The target was a Toprim domain-containing protein from Acetobacteraceae.

Target sequence: MSRSPGGLWCRHRDASGQETGSELIKAGSGGGHAFTRGGTRSLFHTPGPCRPRLVLVDGPLQAIALAALKPHAVHTATFAAPGGSWSRAADRVLTALVADSPPIEVILAFALLPDGSCPSRERVQTLLCDALPAGSREPLVLQPPPGGWVGALHEARSPTHRAA

Starting minibinder: SLENIYLQLMVYFLDGHLTIKEIKKAYKKYMKENGYDDDDDDDHFDFFMGMYKVFKKLVKSGNVKVVGDDDDFDDFDFDDDDDDDD

Folding the sequences together gives this model.
């Protein structure tokens, strides 16, 4: 007797860490996305101590995959994701997150759309141009391969398995 | 999609109280059934386990919660993409 597939609730939070709602990512055939009725789509991010690096990805699964690919970076980075389309609430949360304690480095880790464009990256670049202090380093682009960060994780190989 | 396959595996393994050997066996079987048959090397599983560990950490911290299909979804508004989802 197997358990039927379910999904993940991924918390969205404002800049103070207060929950604004939850994104449901359905597992199983067909998948699907949902959000808490009456809630506000903002950003999935992990509140905690101020970290020098901010990493922006398309969604929570991409954040988890990228963190697994770069385990040494996990302790110095906050991961944030909009959970689908960007909203004005997500813009405000991102702006507030970088305001008083601006990160030393911002990494834009969004995937390209099939047409080769990246509207999420363009929107965030515009927003951060105004939100980061004068003299801040420009955000770095870390583009996943066509299969995304989960695809990159699946294709990853240990150097110790190379033939001599 | 590979994202959904990995999501299904992580949700299943979190709930199942499986040993690492059982997890590996189920991983390889499920991946093969979905057309991702690997050669003999363990790299794919090792990297999946890395992702699974990050996932478990987020569940323990309360940032992510696993839900079953028998949970009440009346508190959610589903994204209606008409019929153009896969």
């Amino acid at each position: 007797m197997s358990r039927s597939p379910g999904g993940l609730w991924c918390r969205h939070r404002d800049a103070s860490g207060q929950e604004t709602g939850s994104e449901l990512i359905k597992a199983g055939s067909g998948g699907g996305h949902a959000f808490t009725r009456g809630g506000t789509r903002s950003l999935f991010h992990t509140p905690g101590p101020c970290r020098p690096r901010l990493v922006l990805v398309d969604g929570p699964l991409q954040a988890i995959a990228l963190a697994a690919l770069k385990p040494h970076a996990v302790h110095t980075a906050t991961f944030a994701a909009p959970g689908g389309s960007w909203s004005r609430a997500a813009d405000r949360v991102l702006t507030a997150l970088v305001a008083d304690s601006p990160p030393i480095e911002v990494i834009l880790a969004f995937a390209l759309l099939p047409d080769g464009s990246c509207p999420s990256r363009e929107r965030v670049q515009t927003l951060l141009c105004d939100a980061l202090p004068a003299g801040s380093r420009e955000p770095l682009v870390l583009q996943p391969p066509p299969g995304g960060w989960v695809g990159a994780l699946h294709e990853a190989r240990s150097p110790t398995h190379r033939a001599a | 999609s590979l994202e959904n396959i990995y999501l299904q595996l992580m949700v299943y393994f979190l709930d199942g109280h499986l040993t690492i050997k059982e997890i590996k066996k189920a991983y390889k079987k499920y991946m093969k059934e979905n057309g991702y048959d690997d050669d003999d090397d363990d790299d794919h599983f090792d990297f999946f386990m890395g992702m699974y560990k990050v996932f478990k950490k987020l569940v323990k911290s309360g940032n992510v919660k696993v839900v079953g299909d028998d949970d009440d979804f009346d508190d959610f508004d589903f994204d209606d993409d008409d019929d153009d989802d896969d």

All structures and effects on binding described here were predicted by computation, and none was measured.

The first candidate combined L2P, L7F, D43R and D74T and was a far poorer predicted binder than the starting design, which remained the parent. In the binder's first helix, Leu2 had rested against target Val150 and His154, whereas proline only grazed His154. Phe7 lost the leucine's contacts with target Ile25 and Leu61. In the third helix, Arg43 gave up the aspartate's hydrogen bonds to target Ser158 and His161. Any of these losses may have outweighed the backbone hydrogen bond that loop residue Thr74 gained to target Arg37.

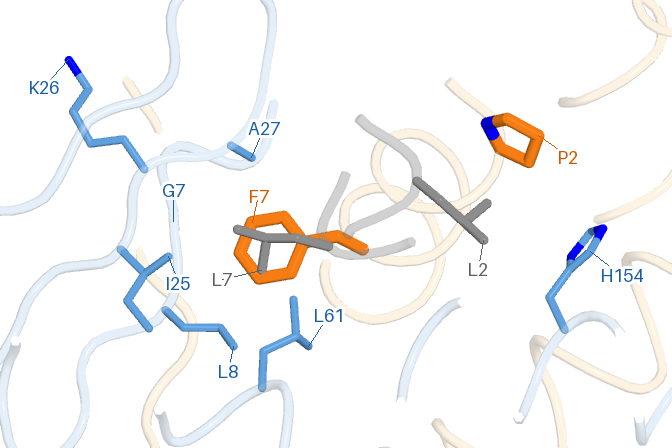
L7F and L2P near target Leu8, Ile25, Ala27, Leu61 and His154, with old side chains in gray, new ones in orange and target residues in blue. Dashes in these pictures mark polar contacts in a single prediction; a bond that most other predictions lack is treated as absent in the text.

Candidate 2, carrying D15R and V64L, left predicted binding essentially unchanged. On the binder's strand, Leu64 retained the valine's contacts with target Leu8 and Cys10 but not Phe44, suggesting some latitude for an aliphatic side chain. Arg15, in the first helix, merely brushed target Pro5. Neither mutation was kept.

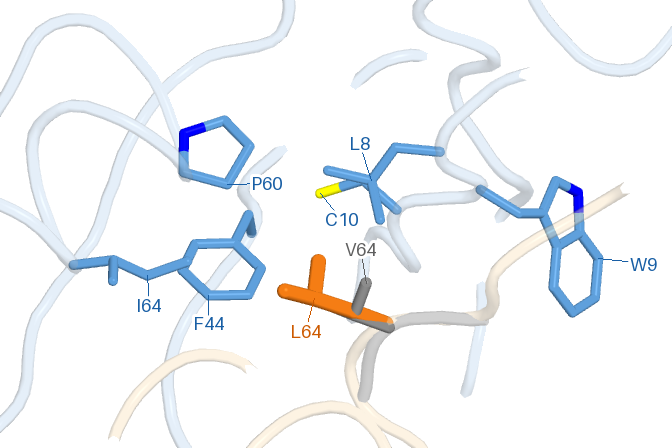
V64L beside target Leu8, Cys10 and Phe44.

In candidate 3, F47R and L58F were predicted to improve binding, and this design became the parent. Both lay in the third helix. Arg47 preserved the phenylalanine's contacts with target Leu153, Ala156 and Arg157 while adding a hydrogen bond to the Ala156 backbone. Where Leu58 had touched only target Ile64, the larger Phe58 also reached Phe44 and Thr46. Either the polar bond or the wider nonpolar coverage could have contributed.

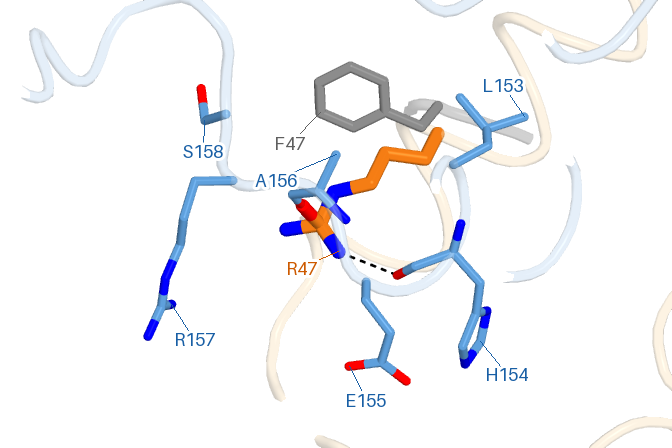
F47R alongside target Leu153, Ala156 and Arg157.

Candidate 4 introduced N63E and F78Y, with a neutral predicted effect. In the loop before the binder's strand, Glu63 kept the backbone hydrogen bond to target Arg11 and formed a salt bridge with Arg13. In the binder's long terminal loop, Tyr78 stayed against target Ala34 but lost Leu24 and Lys26. The new charge pair brought no evident net benefit, and the parent was retained.

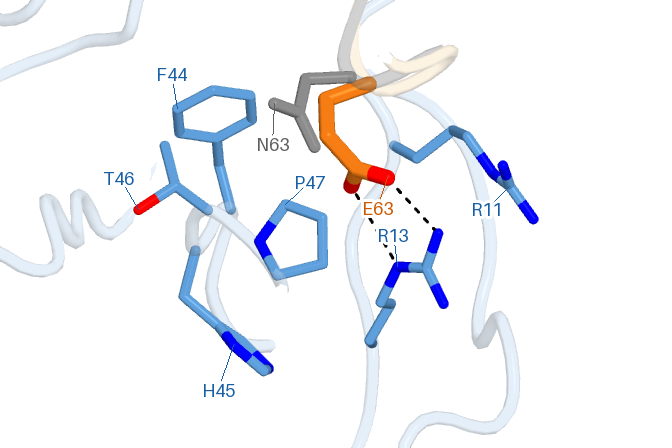
N63E near target Arg11, Arg13, Phe44 and Pro47.

With E3D and the reversion R47F, candidate 5 was about as good a predicted binder as the parent and was not adopted. The shorter Asp3, in the first helix, still hydrogen-bonded to target Gln62 and touched Leu61 and Val150. Phe47 covered the same target residues as arginine, without the bond to Ala156. This hinted that Phe58 had mattered more in candidate 3, although the accompanying E3D prevented a clean comparison.

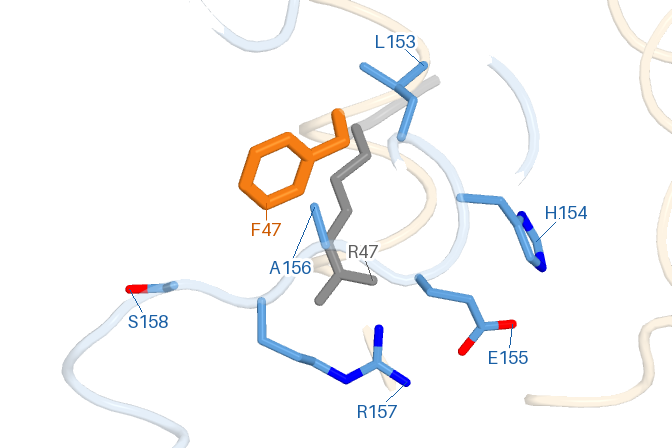
R47F alongside target Leu153, Ala156 and Arg157.

Candidate 6 brought together H44Q, N63A, D75G and D85F, and the modelled interaction became stronger. In the third helix, His44 had simply leaned against target His154, whereas Gln44 hydrogen-bonded to both its side chain and its backbone. Nearby, binder Arg47 gained a bond to the backbone of target Leu153. Loop residues Ala63 and Gly75 maintained their main-chain bonds to target Arg11 and Arg37, respectively, and Phe85, near the binder's end, only skimmed target Ser85. The bonding around Gln44 offered a plausible explanation, but no mutation was tested alone. All four passed into the new parent.

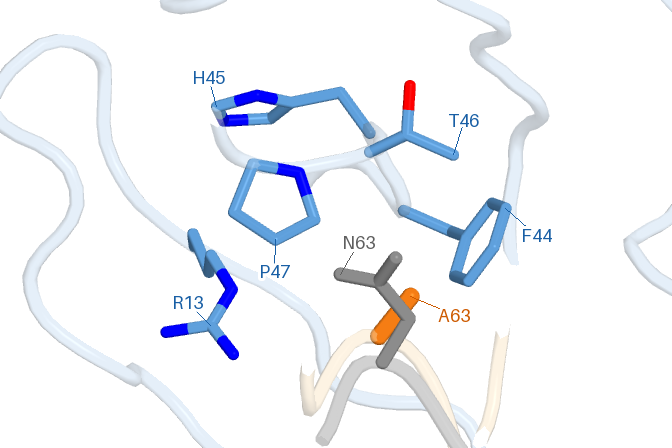
N63A near target Arg13, Phe44 and Thr46.

R47Y and M51N, in candidate 7, were expected to reduce affinity sharply and were discarded. Met51, in the third helix, had lain across target Ile64, Ala65 and Leu153. The shorter, polar asparagine touched Ala68 and Leu153 and probably suited this nonpolar surface less well. Tyr47 lacked the arginine's hydrogen bonds to the target backbone at Leu153, His154 and Ala156, and binder Tyr6 and Gln44 also lost their bonds to His154. Nonpolar and polar contacts thus deteriorated together.

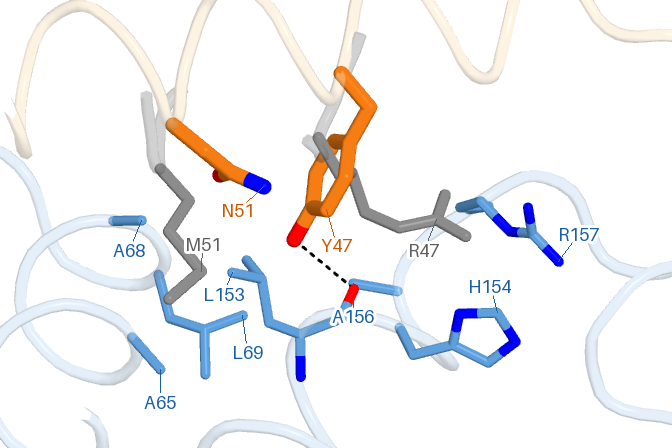
R47Y and M51N facing target Ala65, Ala68, Leu153, His154 and Ala156.

Candidate 8 paired E3Q with D15P and made no appreciable difference to predicted binding. Gln3 kept the hydrogen bond to target Gln62, which evidently needed no negative charge, while losing contact with Val150. Pro15 removed the aspartate's salt bridge to target Arg3 at little apparent cost. The parent stayed in place.

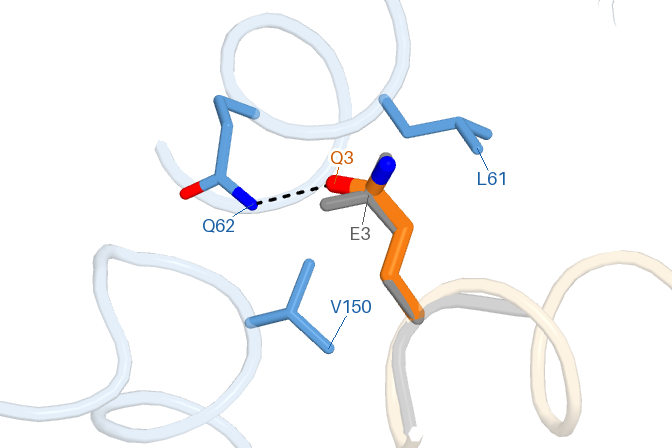
E3Q beside target Leu61, Gln62 and Val150.

The predicted effect of D40N and F78S in candidate 9 was also neutral, and neither was carried forward. Binder loop position 40 made no lasting target contact with either side chain. Phe78 had rested on target Leu24 and Ala34, whereas the small serine made only glancing contacts, suggesting that this ring was dispensable.

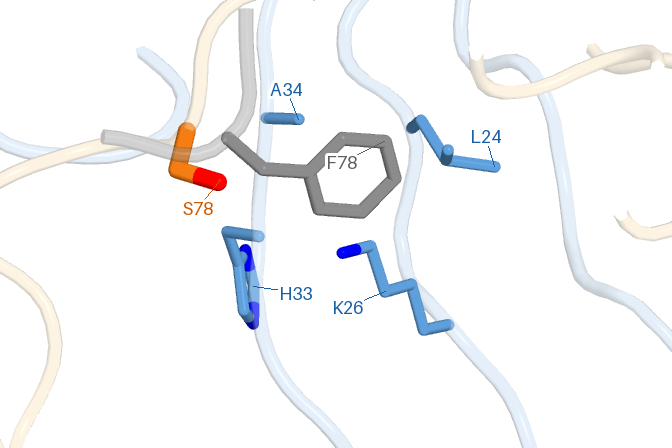
F78S near target Leu24, Lys26, His33 and Ala34.

Candidate 10, with F58I and V64Q, was a much poorer predicted binder and was rejected. In the parent, Phe58 had covered target Phe44, Thr46, Ala63 and Ile64, while binder Val64 sat against target Leu8, Cys10 and Phe44. The mutant bound in a different modelled pose, with Ile58 beside target Ala27 and Leu61, and Gln64 beside Leu61. Removing a ring and introducing an amide on the same largely hydrophobic patch may have undermined the original arrangement, though their effects could not be separated.

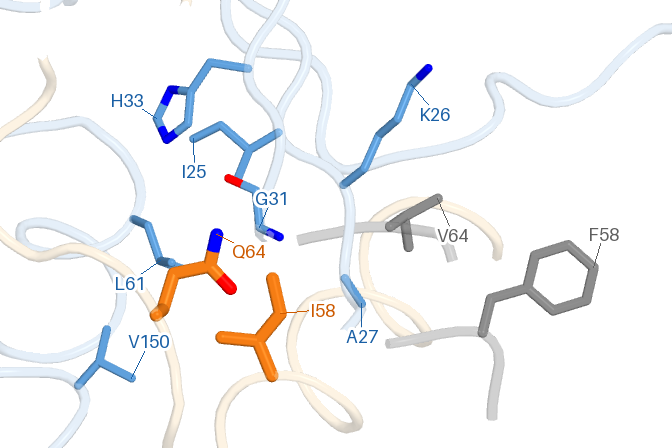
F58I and V64Q near target Ala27 and Leu61, with the parent superimposed on the new pose.

D15R and G75D left the modelled interaction about as strong in candidate 11 as in the parent, which was kept. Arg15 replaced the salt bridge to target Arg3 with a close approach of like charges, but also hydrogen-bonded to the Ser4 backbone. Asp75 bonded to target Arg37 through the main chain just as glycine had, and binder Asp79 gained a salt bridge to target Arg41.

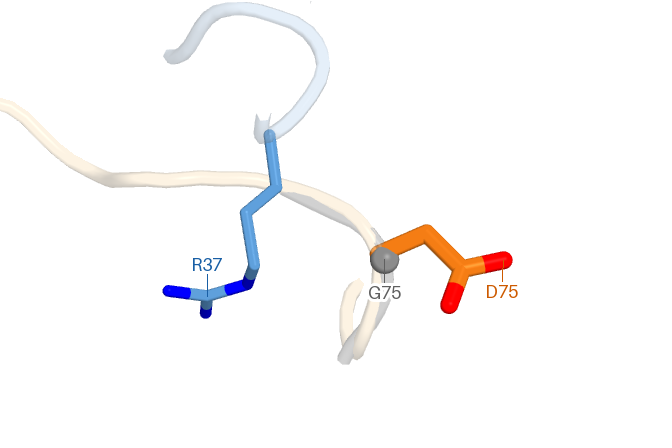
G75D beside target Arg37.

Candidate 12 contained L2K, D15P, M51Y and A63T, which together were predicted to impair binding and were not retained. Lys2 exchanged the leucine's contact with target Val150 for a salt bridge to Glu155. Thr63 lost the backbone bond to target Arg11, and neighbouring binder Gly62 lost its bond to Arg13. Tyr51 touched the same target residues as methionine, though its rigid ring may have fitted differently. Pro15 again broke the bridge to target Arg3, but its tolerance in candidate 8 pointed toward the other mutations.

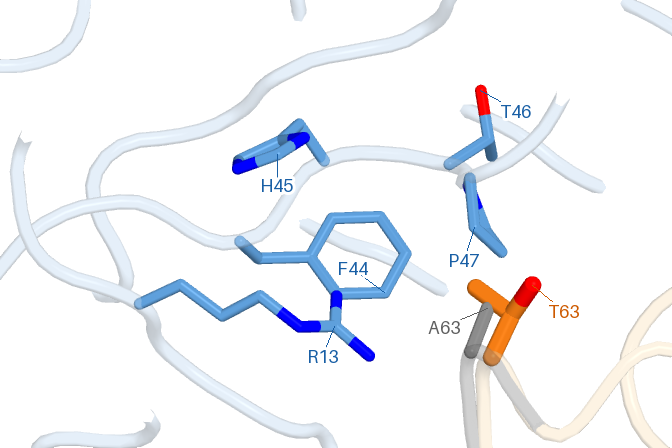
A63T near target Arg13, Phe44, Thr46 and Pro47.

For candidate 13, D40L and D86N were expected to leave affinity much the same. Neither the loop position nor the binder's terminal residue engaged the target consistently, before or after mutation, which probably explained why removing their charges mattered so little. The parent was unchanged.

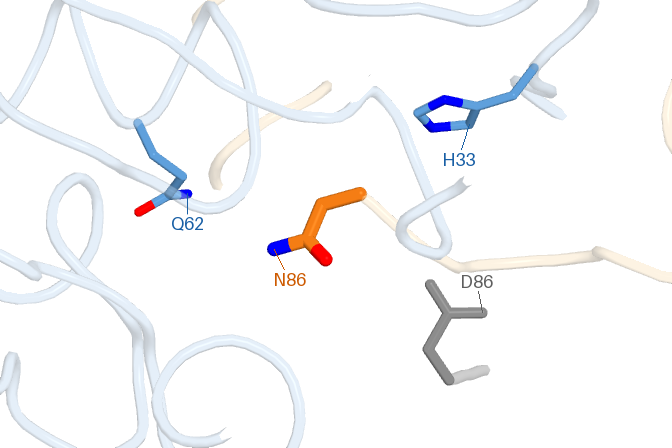
D86N with target His33 and Gln62, the parent being superimposed on the candidate's pose.

Candidate 14 carried D77E and F78W and was an equivalent predicted binder, so it was set aside. In the terminal loop, Glu77 reproduced the aspartate's backbone bond to target Phe35 and salt bridge to Arg37. Trp78 spread beyond target Leu24 and Ala34 onto Lys26, Gly32 and His33. Taken with the tyrosine and serine variants, this suggested that the extent of contact at position 78 had little influence.

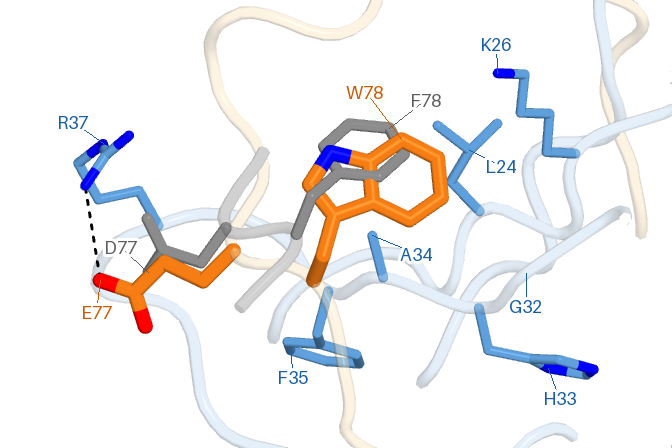
F78W and D77E along target Leu24, Lys26, His33, Ala34, Phe35 and Arg37.

With M51Q and V66L in candidate 15, the modelled interaction became far weaker, and both were dropped. Gln51 still met target Ile64 and Leu153 but touched Ala68 instead of Ala65, and binder Gln44 lost its bond to the backbone of target His154. Strand position 66 was only marginally in contact with the target in either form. As in candidate 7, an amide on the nonpolar surface beneath Met51 was a likely cause, although an effect of Leu66 could not be excluded.

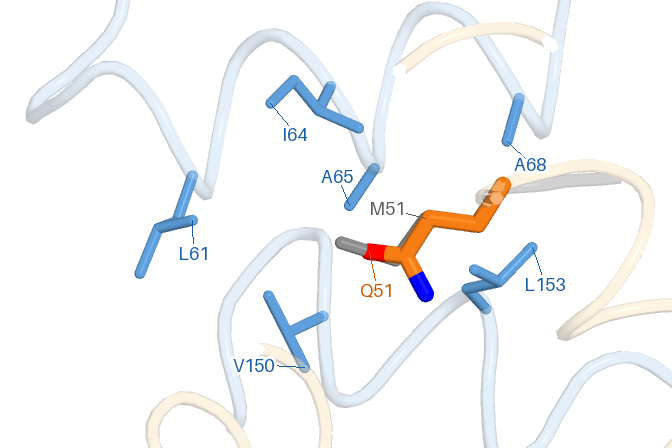
M51Q among target Ile64, Ala65, Ala68 and Leu153.

Candidate 16, comprising F73Y and D86G, had no clear predicted effect and did not replace the parent. In the terminal loop, Tyr73 kept an aromatic ring against target Leu24 while losing the phenylalanine's contact with Lys26. Gly86, like the aspartate before it, formed no stable contact.

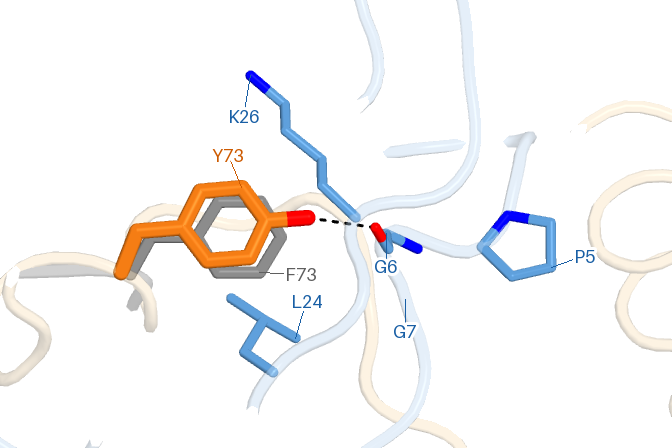
F73Y near target Leu24 and Lys26.

Y27F, D40S, G75D and D82E made candidate 17 neither a better nor a poorer predicted binder, and none was kept. Phe27, in the second helix, and Glu82, near the binder's end, lost only faint contacts with target His154 and Ser85, respectively. Ser40 remained unengaged, and Asp75 again preserved the main-chain bond to target Arg37.

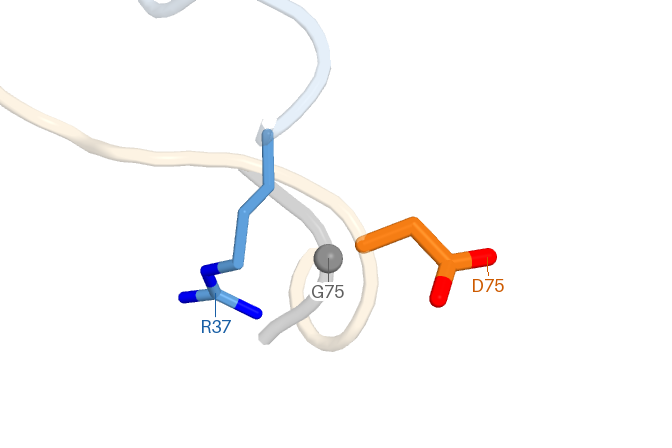
G75D next to target Arg37.

Candidate 18 combined F55Q and F73I, and the predicted effect was negative. In the third helix, Phe55 had spanned target Leu8 and Ile64, but glutamine reached only Ile64, and binder Leu7 also lost touch with Leu8. Ile73 scarcely reached target Leu24, where phenylalanine had covered both Leu24 and Lys26. Loss of either ring may have been responsible, and a new salt bridge between binder Asp69 and target Arg3 did not make up the difference.

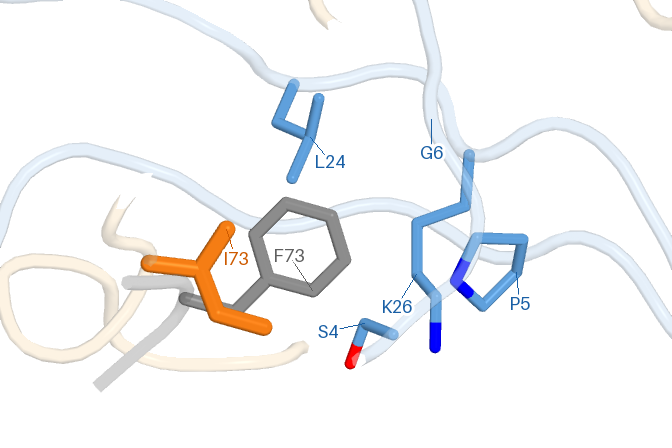
F73I near target Pro5, Leu24 and Lys26.

The best predicted binder overall was candidate 6, which differed from the starting design by H44Q, F47R, L58F, N63A, D75G and D85F.

Final sequence: SLENIYLQLMVYFLDGHLTIKEIKKAYKKYMKENGYDDDDDDDQFDRFMGMYKVFKKFVKSGAVKVVGDDDDFDGFDFDDDDDDFD

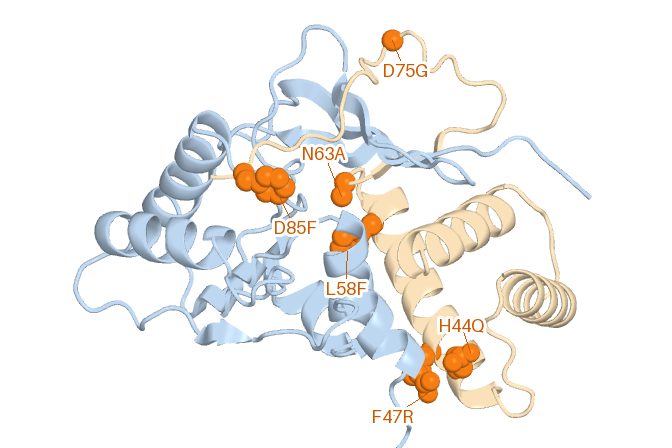
The final complex, with the target in pale blue, the binder in pale orange and side chains that differ from the start as orange spheres.

Taken together, the predictions favored a hydrophobic binder face over target Leu8, Phe44, Ile64 and Leu153. It was supplied by methionine at binder position 51, phenylalanines at 55 and 58, and valine or leucine at 64, with Leu2 and Leu7 extending the coverage to target Val150 and Leu61. Beside this face, they favored side chains able to hydrogen-bond to target Leu153, His154 and Ala156, as binder Gln44 and Arg47 did, although phenylalanine was tolerated at 47 in an earlier parent. Main-chain bonds from binder positions 63, 65 and 67 to target Arg11, Trp9 and Gly7, and from 75 and 77 to Arg37 and Phe35, extended the interface, with binder Phe73 and Phe76 resting against target Leu24.

Binder positions 3, 15, 40, 78 and 86 accepted varied side chains, and extra peripheral salt bridges brought no evident predicted gain. The changes to avoid, inferred in every case from combined mutations, were polar amides at 51, 55 or 64, loss of the ring at 58 or 73, replacement of the leucines at 2 and 7, and disruption of the hydrogen bonds to target Arg11 or His154.